Reading an antibody interface, mutation by mutation

The surface this antibody Fv covers is a patch of strands and neighbouring loops, where aliphatic and aromatic side chains lie alongside a few acidic ones. It belongs to a single domain-containing protein from the obscura group, and the sequence shown may be just one domain. All structures and outcomes here come from a structural model, so they are plausible predictions that no experiment has checked.

Target sequence: MGFTPETEVSLNNYAHTAYPGRCVLDMEPSLVTLELGQGINLPNIPCVVLYCIGDGYGALHKCDHSKPPQSCRYGDFQKLDAAFPDCCQRKIICD

Starting design: VH: EVQLVESGGGLVQPGGSLRLSCAASGFEIYFLGISWVRQAPGKGLEWVASINRALRKIDYADSVKGRFTISADTSKNTAYLQMNSLRAEDTAVYYCARLLGPFNLLDLWGQGTLVTVSS VL: DIQMTQSPSSLSASVGDRVTITCRASQDIGTLLAWYQQKPGKAPKLLIYSASRLRSGVPSRFSGSGSGTDFTLTISSLQPEDFATYYCQQTLSVPITFGQGTKVEIK

The two are predicted to dock like this:
Amino acid sequence: MGFTPETEVSLNNYAHTAYPGRCVLDMEPSLVTLELGQGINLPNIPCVVLYCIGDGYGALHKCDHSKPPQSCRYGDFQKLDAAFPDCCQRKIICD
Amino acid sequence: EVQLVESGGGLVQPGGSLRLSCAASGFEIYFLGISWVRQAPGKGLEWVASINRALRKIDYADSVKGRFTISADTSKNTAYLQMNSLRAEDTAVYYCARLLGPFNLLDLWGQGTLVTVSS
Amino acid sequence: DIQMTQSPSSLSASVGDRVTITCRASQDIGTLLAWYQQKPGKAPKLLIYSASRLRSGVPSRFSGSGSGTDFTLTISSLQPEDFATYYCQQTLSVPITFGQGTKVEIK
Repeated sequence: MGFTPETEVSLNNYAHTAYPGRCVLDMEPSLVTLELGQGINLPNIPCVVLYCIGDGYGALHKCDHSKPPQSCRYGDFQKLDAAFPDCCQRKIICD
Repeated sequence: EVQLVESGGGLVQPGGSLRLSCAASGFEIYFLGISWVRQAPGKGLEWVASINRALRKIDYADSVKGRFTISADTSKNTAYLQMNSLRAEDTAVYYCARLLGPFNLLDLWGQGTLVTVSS
Repeated sequence: DIQMTQSPSSLSASVGDRVTITCRASQDIGTLLAWYQQKPGKAPKLLIYSASRLRSGVPSRFSGSGSGTDFTLTISSLQPEDFATYYCQQTLSVPITFGQGTKVEIK
């Protein structure tokens, strides 16, 4: 049985002096730069998306796994290859 | 290419209804907000409504609250403005614009679609 | 609600002139202010955000300044293509509010 958790957005500073106004991520082996309004699926962290929203700030979107249904816990991801937020879907293990 | 394209404008009688569409390409509307902003002929800009699916936020201007409904279909990458109980003062060019919350910045605008409310 | 007041409502200037448009917010908005340019029959275009950050692709003759309640858009050397109406917008909160606009006409 699948359950799609709530999502969360955090605002983080991705500014870099070498790339004014852009969001910069160090994603080995290369740097990724994002202009205003550009986004990227993070390749090393499944189901996490970043959008550059201005002046080096980025909106980081991820699944909020802190609130499983009462008396339940999260199992495996069910749809990791799906588009956000559907990729957040988890198996639910309930008592 | 990143763009927004409005459609659905036209002539409608007072009390009538119309649905506007805002088709997005080059980004996913789930993550970034969409706002509708209107401009009556020869007048300034007036914000109408905004939706951001990721932030679960919908807001309306007082002048349209209860009559207009903003929505988004992420599978079609399209936002909508359902306009009911239309009045002459709703006559305007309606723009959709990308809303970069939390800053409420309108960084990308469509070309606009004309709505005329007249007998 | 935050009211935005622009001045002047219109102005005429010659090519090469320095043009200044002001925008006042009814309350402190920090630096959360944007400027838009709108040419006749066209959609608005973002010029400046965060009071002074120039949007990529916007000519360097445009600049913005201010914080708190008083803000200024400056065009250092007016060009023929700058004939347009300019709007400020506070980006702090909903309801989203714009100034009334400033029409810039070439003499």

Binder residues are marked VH or VL, and unmarked residues are the target's. Numbering runs sequentially along each chain rather than following an antibody scheme. Each step mutates the reference, meaning the best design so far, and is compared with it.

1. Would VH F27I/D107Y with VL R53L tighten or loosen the predicted grip on the target? Loosen it, by a lot. In the reference, VH Phe27 grazes Tyr51, VH Asp107 rests against Leu36, and VL Arg53 forms a salt bridge with Asp55. The variant has no reliable pose, so its contacts are unknown. Leucine cannot pair with an acid, which may contribute, but any of the three mutations could be responsible.

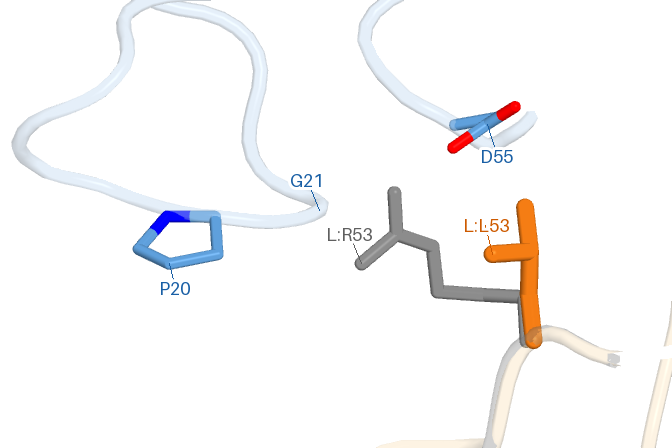
VL R53L, overlaid on the reference pose near target Pro20, Gly21 and Asp55, with the old side chain gray, the new one orange and target residues blue. Only one of the repeated predictions is pictured each time, with dashes for its possible hydrogen bonds; the description keeps to bonds found in a majority of the models.

2. Would you expect VH F31Y/D107Y with VL R55W to loosen the binder's modelled hold? Yes, it loosens sharply. VH Phe31 normally nestles among Val49, Tyr51, His61 and Phe84, while VH Asp107 and VL Arg55 both lie against Leu36. The model cannot place this variant with confidence. A tyrosine hydroxyl may fit poorly in that largely nonpolar pocket, and two new aromatic rings may crowd Leu36.

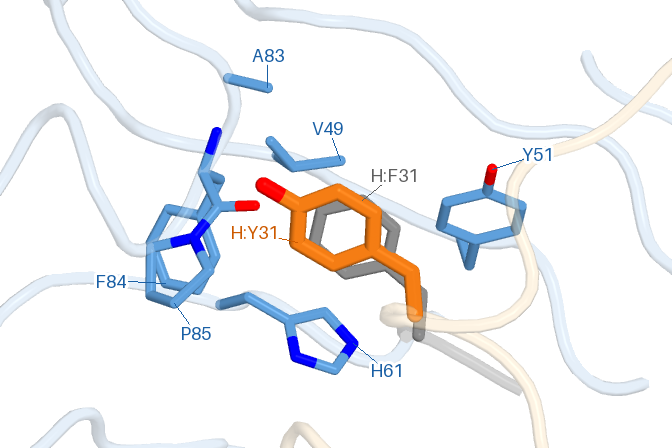
VH F31Y, overlaid on the reference pose among target Val49, Tyr51, His61 and Phe84.

3. What is the predicted effect of VH F27L/Y30R/R98K on binding? Negative, and strongly so. VH Tyr30 had hydrogen-bonded to Thr7 and leaned on Phe84 and Pro85, VH Arg98 had met Gly37, and VH Phe27 had only brushed Tyr51. No dependable pose emerges. A flexible, charged arginine is probably a poor substitute for a ring beside phenylalanine and proline, although it is not tested alone.

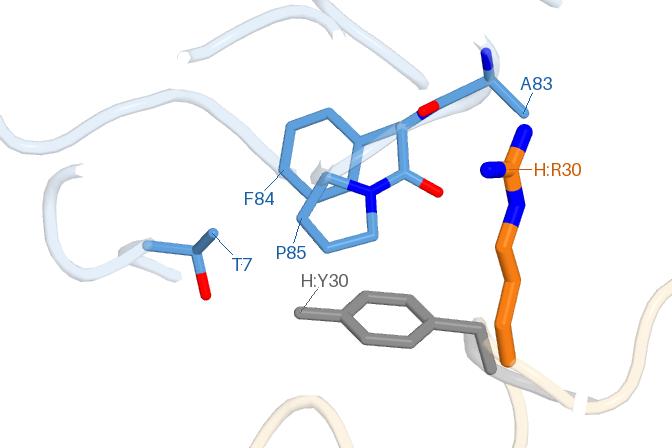
VH Y30R, overlaid on the reference pose beside target Thr7, Phe84 and Pro85.

4. Would VH F31I/F103V with VL Y49K tighten or loosen the computed grip? Loosen it. Three aromatic rings go at once: VH Phe31 from its pocket, VH Phe103 from Ile53 and Tyr57, and the framework residue VL Tyr49 from Gly54 and Asp55. Where the variant sits is uncertain. Lysine could in principle pair with Asp55, but the combined loss of broad packing surfaces plausibly matters more.

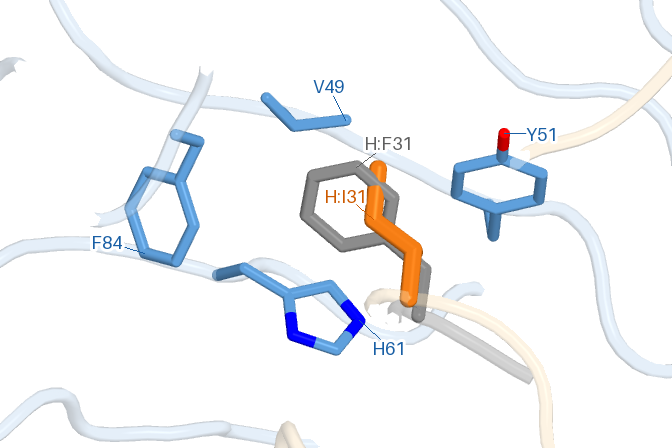
VH F31I, overlaid on the reference pose with target Val49, Tyr51, His61 and Phe84.

5. Would you expect VH E28N/Y30F/F31L to loosen the predicted hold? No, it tightens greatly. VH Glu28 had scarcely reached Tyr51, whereas VH Asn28 hydrogen-bonds to the backbone of Phe84. VH Phe30 gives up the tyrosine's hydrogen bond to Thr7 but packs against it, along with Phe84 and Pro85. VH Leu31 keeps all the pocket partners of the phenylalanine and adds a backbone hydrogen bond with His61. Elsewhere, VH Arg98 gains a hydrogen bond to the Gly37 backbone, and VH Asp107 eases off Leu36. CDR-H1 seems to sit more snugly, though no single mutation can take the credit. All three carry forward in the new reference.

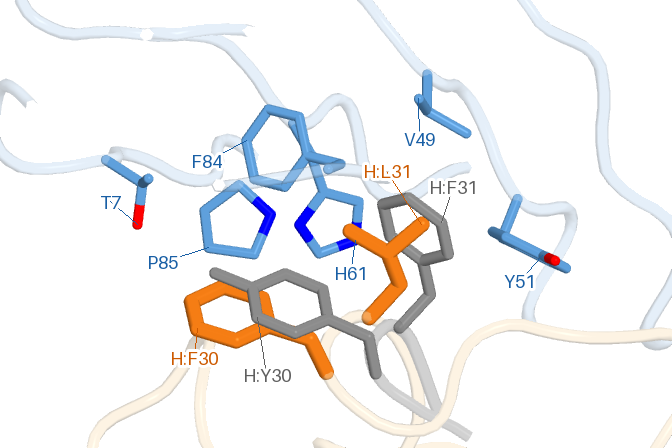
VH F31L and Y30F with target Thr7, Val49, Tyr51, His61, Phe84 and Pro85.

6. How does VH F27Q/L31T/L32M affect modelled binding? Negatively, by a wide margin. VH Leu31 had occupied the pocket, with VH Leu32 pressed against Tyr51 and VH Phe27 just reaching it. The variant yields no trustworthy pose. Threonine is smaller and more polar than leucine and may leave the pocket underfilled, while the other two mutations also alter the surroundings of Tyr51.

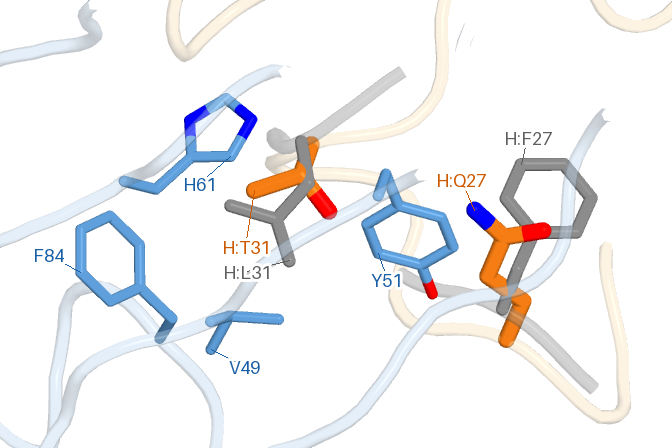
VH L31T and F27Q, overlaid on the reference pose near target Val49, Tyr51, His61 and Phe84.

7. Would VH R98N/G101P with VL R55S tighten or loosen the predicted grip? Loosen it considerably. VH Asn98 keeps neither the arginine's packing nor its hydrogen bond at Gly37, and VL Ser55 no longer meets Leu36. VH Pro101, like the glycine, only skims Ile53. VH Leu100 also loses Ile53, VH Phe103 loses Tyr57, and VH Leu31 loses its bond with His61. The shorter side chains probably lack reach, and proline may reshape CDR-H3.

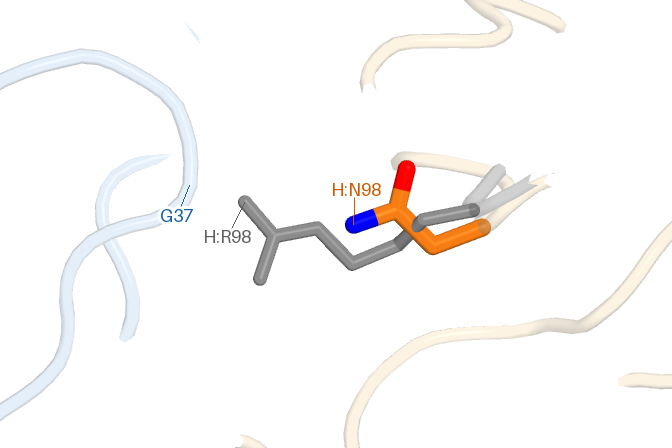
VH R98N beside target Gly37.

8. Would you expect VH R56P/D107F with VL R55Y to loosen the computed hold? Yes, it loosens a great deal. VH Arg56 had made a salt bridge with Glu6 and a hydrogen bond to the Thr7 backbone, and proline can supply neither. VL Arg55 had rested on Leu36, with VH Asp107 at the fringe of Leu36 and Gly37. With the new pose in doubt, the lost polar anchor and the added rings both remain possible causes.

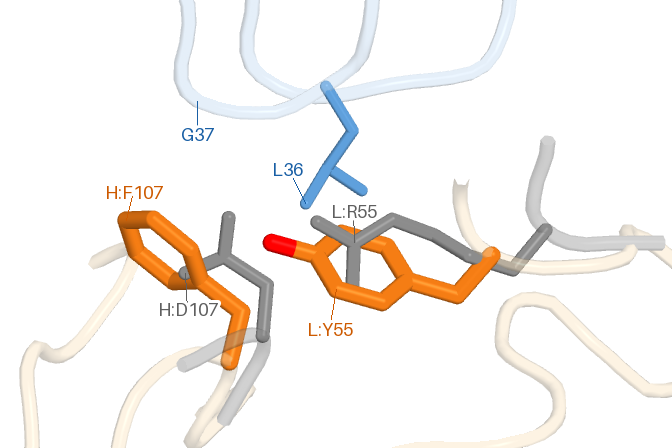
VH D107F and VL R55Y near target Leu36 and Gly37.

9. What is the predicted effect of VH N28M/L32V/L100P on binding? Negative, heavily so. The reference uses VH Asn28 to bond with the Phe84 backbone, VH Leu32 to cover Tyr51, and VH Leu100 to span Leu36 and Ile53. The model finds no convincing placement for the variant. Methionine lacks asparagine's amide, and valine and proline reach less far than leucine, so all three sites could suffer.

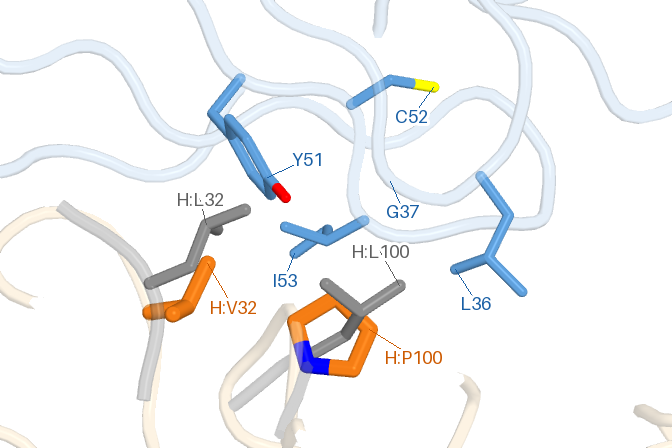
VH L100P and L32V with target Leu36, Gly37, Tyr51 and Ile53.

10. Would VH N28L/F30W tighten or loosen the modelled grip? Loosen it markedly. VH Leu28 loses the hydrogen bond to Phe84 and only grazes that residue and Tyr51. VH Trp30 keeps Phe84 but lets go of Thr7 and Pro85. Farther off, VH Arg56 loses its links to Glu6 and Thr7, and VL Tyr49 leaves Gly54. New contacts from VH Ala54 to Val9 and from VL Ser50 to Asp55 evidently do not compensate. The larger ring, the missing amide or both may unsettle the fit.

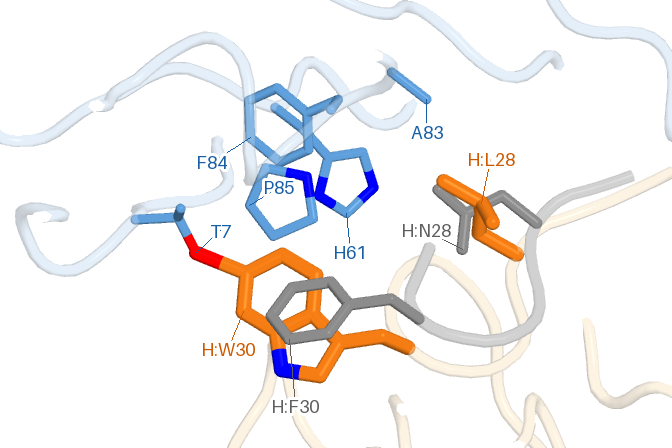
VH F30W and N28L near target Thr7, His61, Phe84 and Pro85.

11. Would you expect VH F30M/L31I with VL R53K to loosen the predicted hold? Yes, it loosens substantially. VH Met30 retains Pro85 but not Thr7 or Phe84. VH Ile31 still meets Tyr51, His61 and Phe84, yet loses Val49 and the backbone hydrogen bond. VL Lys53 preserves the salt bridge with Asp55 but drops the arginine's packing on Gly21. Each mutation looks conservative and each sheds a contact, suggesting that shape matters here as well as chemical class.

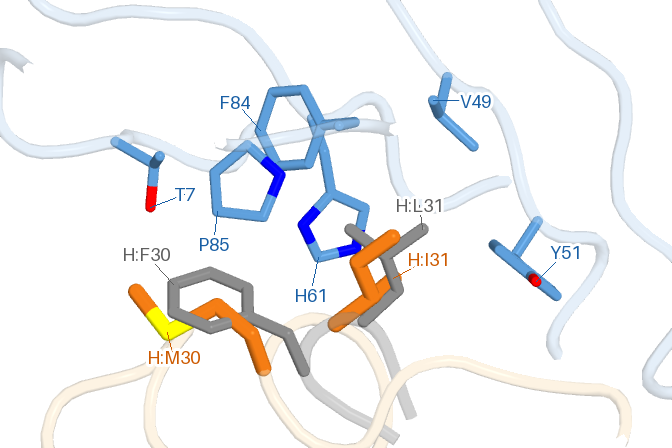
VH L31I and F30M with target Thr7, Val49, Tyr51, His61, Phe84 and Pro85.

12. How does VH L31K with VL S50Y/R55I affect computed binding? Negatively, and severely. VH Leu31 had sat in its pocket, VL Arg55 against Leu36, and VL Ser50 at the very edge of Asp55. No reliable pose shows what replaces these contacts. Burying lysine's charge beside Val49 and Phe84 would probably be costly, though the VL mutations may add to the loss.

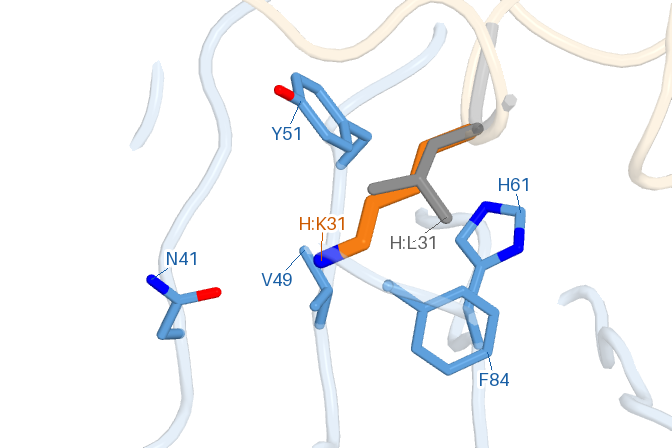
VH L31K, overlaid on the reference pose among target Asn41, Val49, Tyr51, His61 and Phe84.

13. Would VH G101L with VL L33V/I96L tighten or loosen the predicted grip? Tighten it. VH Leu101 only brushes Ile53, as the glycine did, and neither VL position makes lasting contact with the target before or after. The bond from VH Leu31 to His61 and the packing of VL Arg55 on Leu36 even disappear. The contacts do not explain the gain, which might come from better support for the loops. This variant becomes the reference.

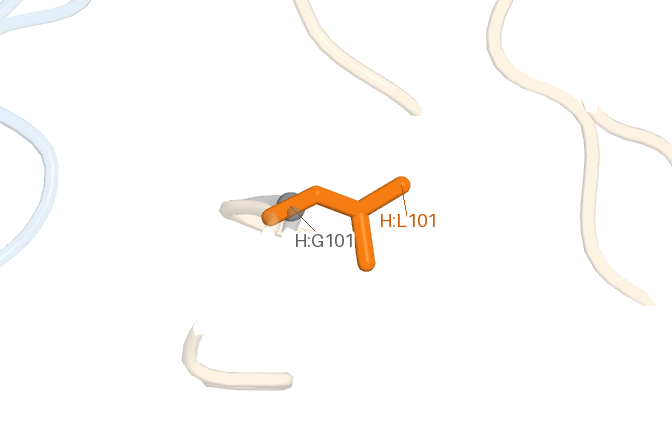
Close-up of VH G101L, with no target residue near enough to be drawn.

14. Would you expect VH N52S/R53I to loosen the modelled hold? No, it tightens. Neither CDR-H2 position steadily touches the target, with the old side chains or the new. The one contact gained is between VH Phe30 and Thr7, a pairing also seen in step 5. An indirect effect on neighbouring CDR-H1 is possible, but the contacts say little more. Both mutations join the reference.

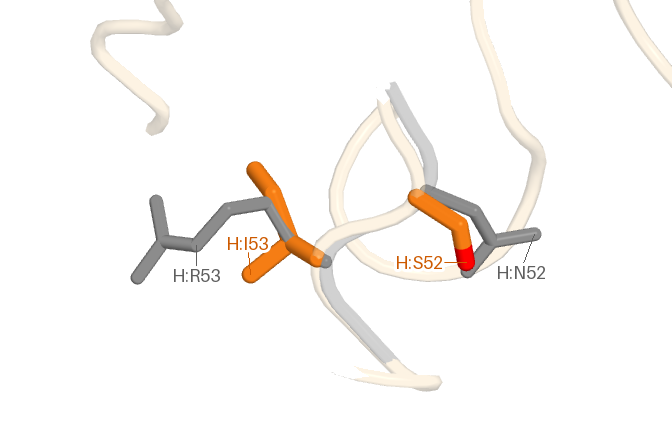
Close-up of VH N52S and R53I, with no target residue within drawing range.

15. What is the predicted effect of VH F27Q with VL Y49N/S56A on binding? Negative, to a large degree. In this reference, VL Tyr49 lies across Leu36, Gly54 and Asp55 and hydrogen-bonds to the Asp55 backbone, while VL Ser56 packs against and hydrogen-bonds to Glu35. Their replacements keep none of this, and VH Gln27 loses the faint touch on Tyr51. The binder shifts, and VH Phe30 parts from Thr7, Phe84 and Pro85. The VL contacts may therefore help orient the whole Fv, though the VH mutation could also disturb CDR-H1.

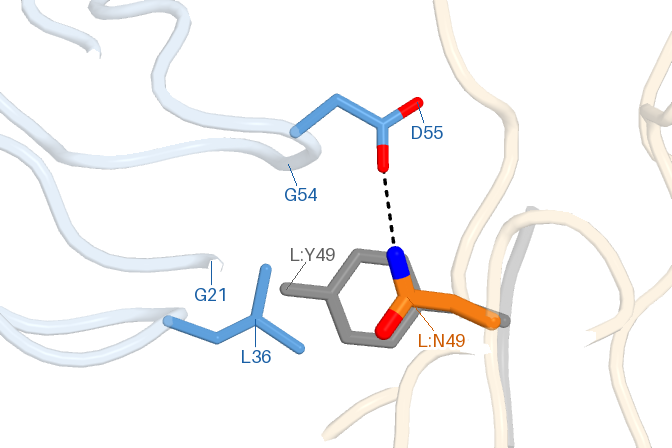
VL Y49N with target Gly21, Leu36, Gly54 and Asp55.

16. Would VH F27L/R98Q/F103W tighten or loosen the computed grip? Loosen it greatly. VH Trp103 keeps Ile53 and Tyr57 and adds a hydrogen bond to the Ile53 backbone, but gives up the phenylalanine's contact with Leu11. VH Gln98 loses Gly37, and VH Leu27 no longer brushes Tyr51. VL Arg55 gains a hydrogen bond to the Leu36 backbone, yet VH Leu100 leaves Ile53 and VL Tyr49 leaves Gly54. The new hydrogen bonds apparently cannot offset the lost packing and arginine anchor.

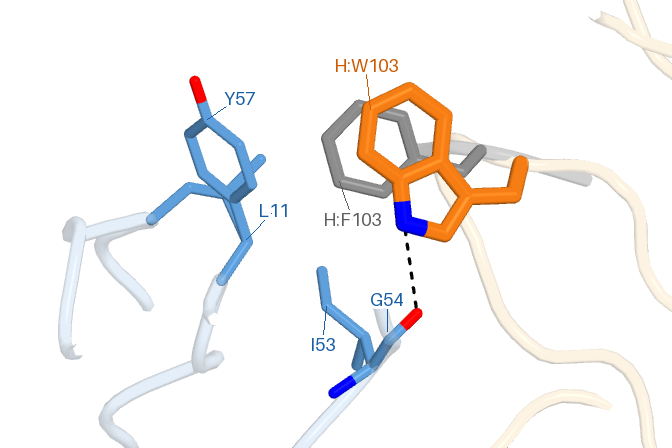
VH F103W with target Leu11, Ile53, Gly54 and Tyr57.

The best design overall comes from step 14 and carries VH E28N/Y30F/F31L/N52S/R53I/G101L with VL L33V/I96L. It is predicted to bind far better than the start, and its interface is modelled with confidence.

Final design: VH: EVQLVESGGGLVQPGGSLRLSCAASGFNIFLLGISWVRQAPGKGLEWVASISIALRKIDYADSVKGRFTISADTSKNTAYLQMNSLRAEDTAVYYCARLLLPFNLLDLWGQGTLVTVSS VL: DIQMTQSPSSLSASVGDRVTITCRASQDIGTLVAWYQQKPGKAPKLLIYSASRLRSGVPSRFSGSGSGTDFTLTISSLQPEDFATYYCQQTLSVPLTFGQGTKVEIK

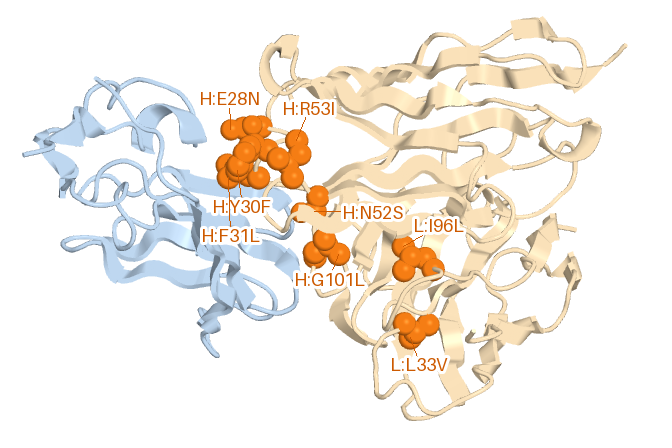
The whole final complex, with the target pale blue, the binder pale orange and the side chains that differ from the start shown as orange spheres.

What does this target want from a binder? The predictions favor a well-fitted hydrophobic centre. In CDR-H1, that means VH Phe30 against Thr7, Phe84 and Pro85, VH Leu31 in the pocket of Val49, Tyr51, His61 and Phe84, and VH Leu32 on Tyr51. VH Leu55 covers Val9, while VH Leu100, Pro102, Phe103 and Leu105 together cover Leu11, Leu36, Ile53 and Tyr57.

Around that centre, they favor polar groups with the reach to meet a partner. VH Asn28 and Arg98 bond to the backbones of Phe84 and Gly37, VH Arg56 and VL Arg53 pair with Glu6 and Asp55, and VL Ser56 bonds to Glu35. VL Tyr49 supplies both a ring for packing and a hydrogen bond to the Asp55 backbone. Positions with little or no target contact are also worth varying.

The predictions discourage polar, charged or beta-branched side chains at VH 31, flexible or oversized ones at VH 30, new prolines in the contacting loops, added aromatic bulk near Leu36, and replacing VH Phe27, VH Arg98 or VL Tyr49. Because every step combines mutations, these cautions describe patterns across variants, and the cost of any one mutation remains uncertain.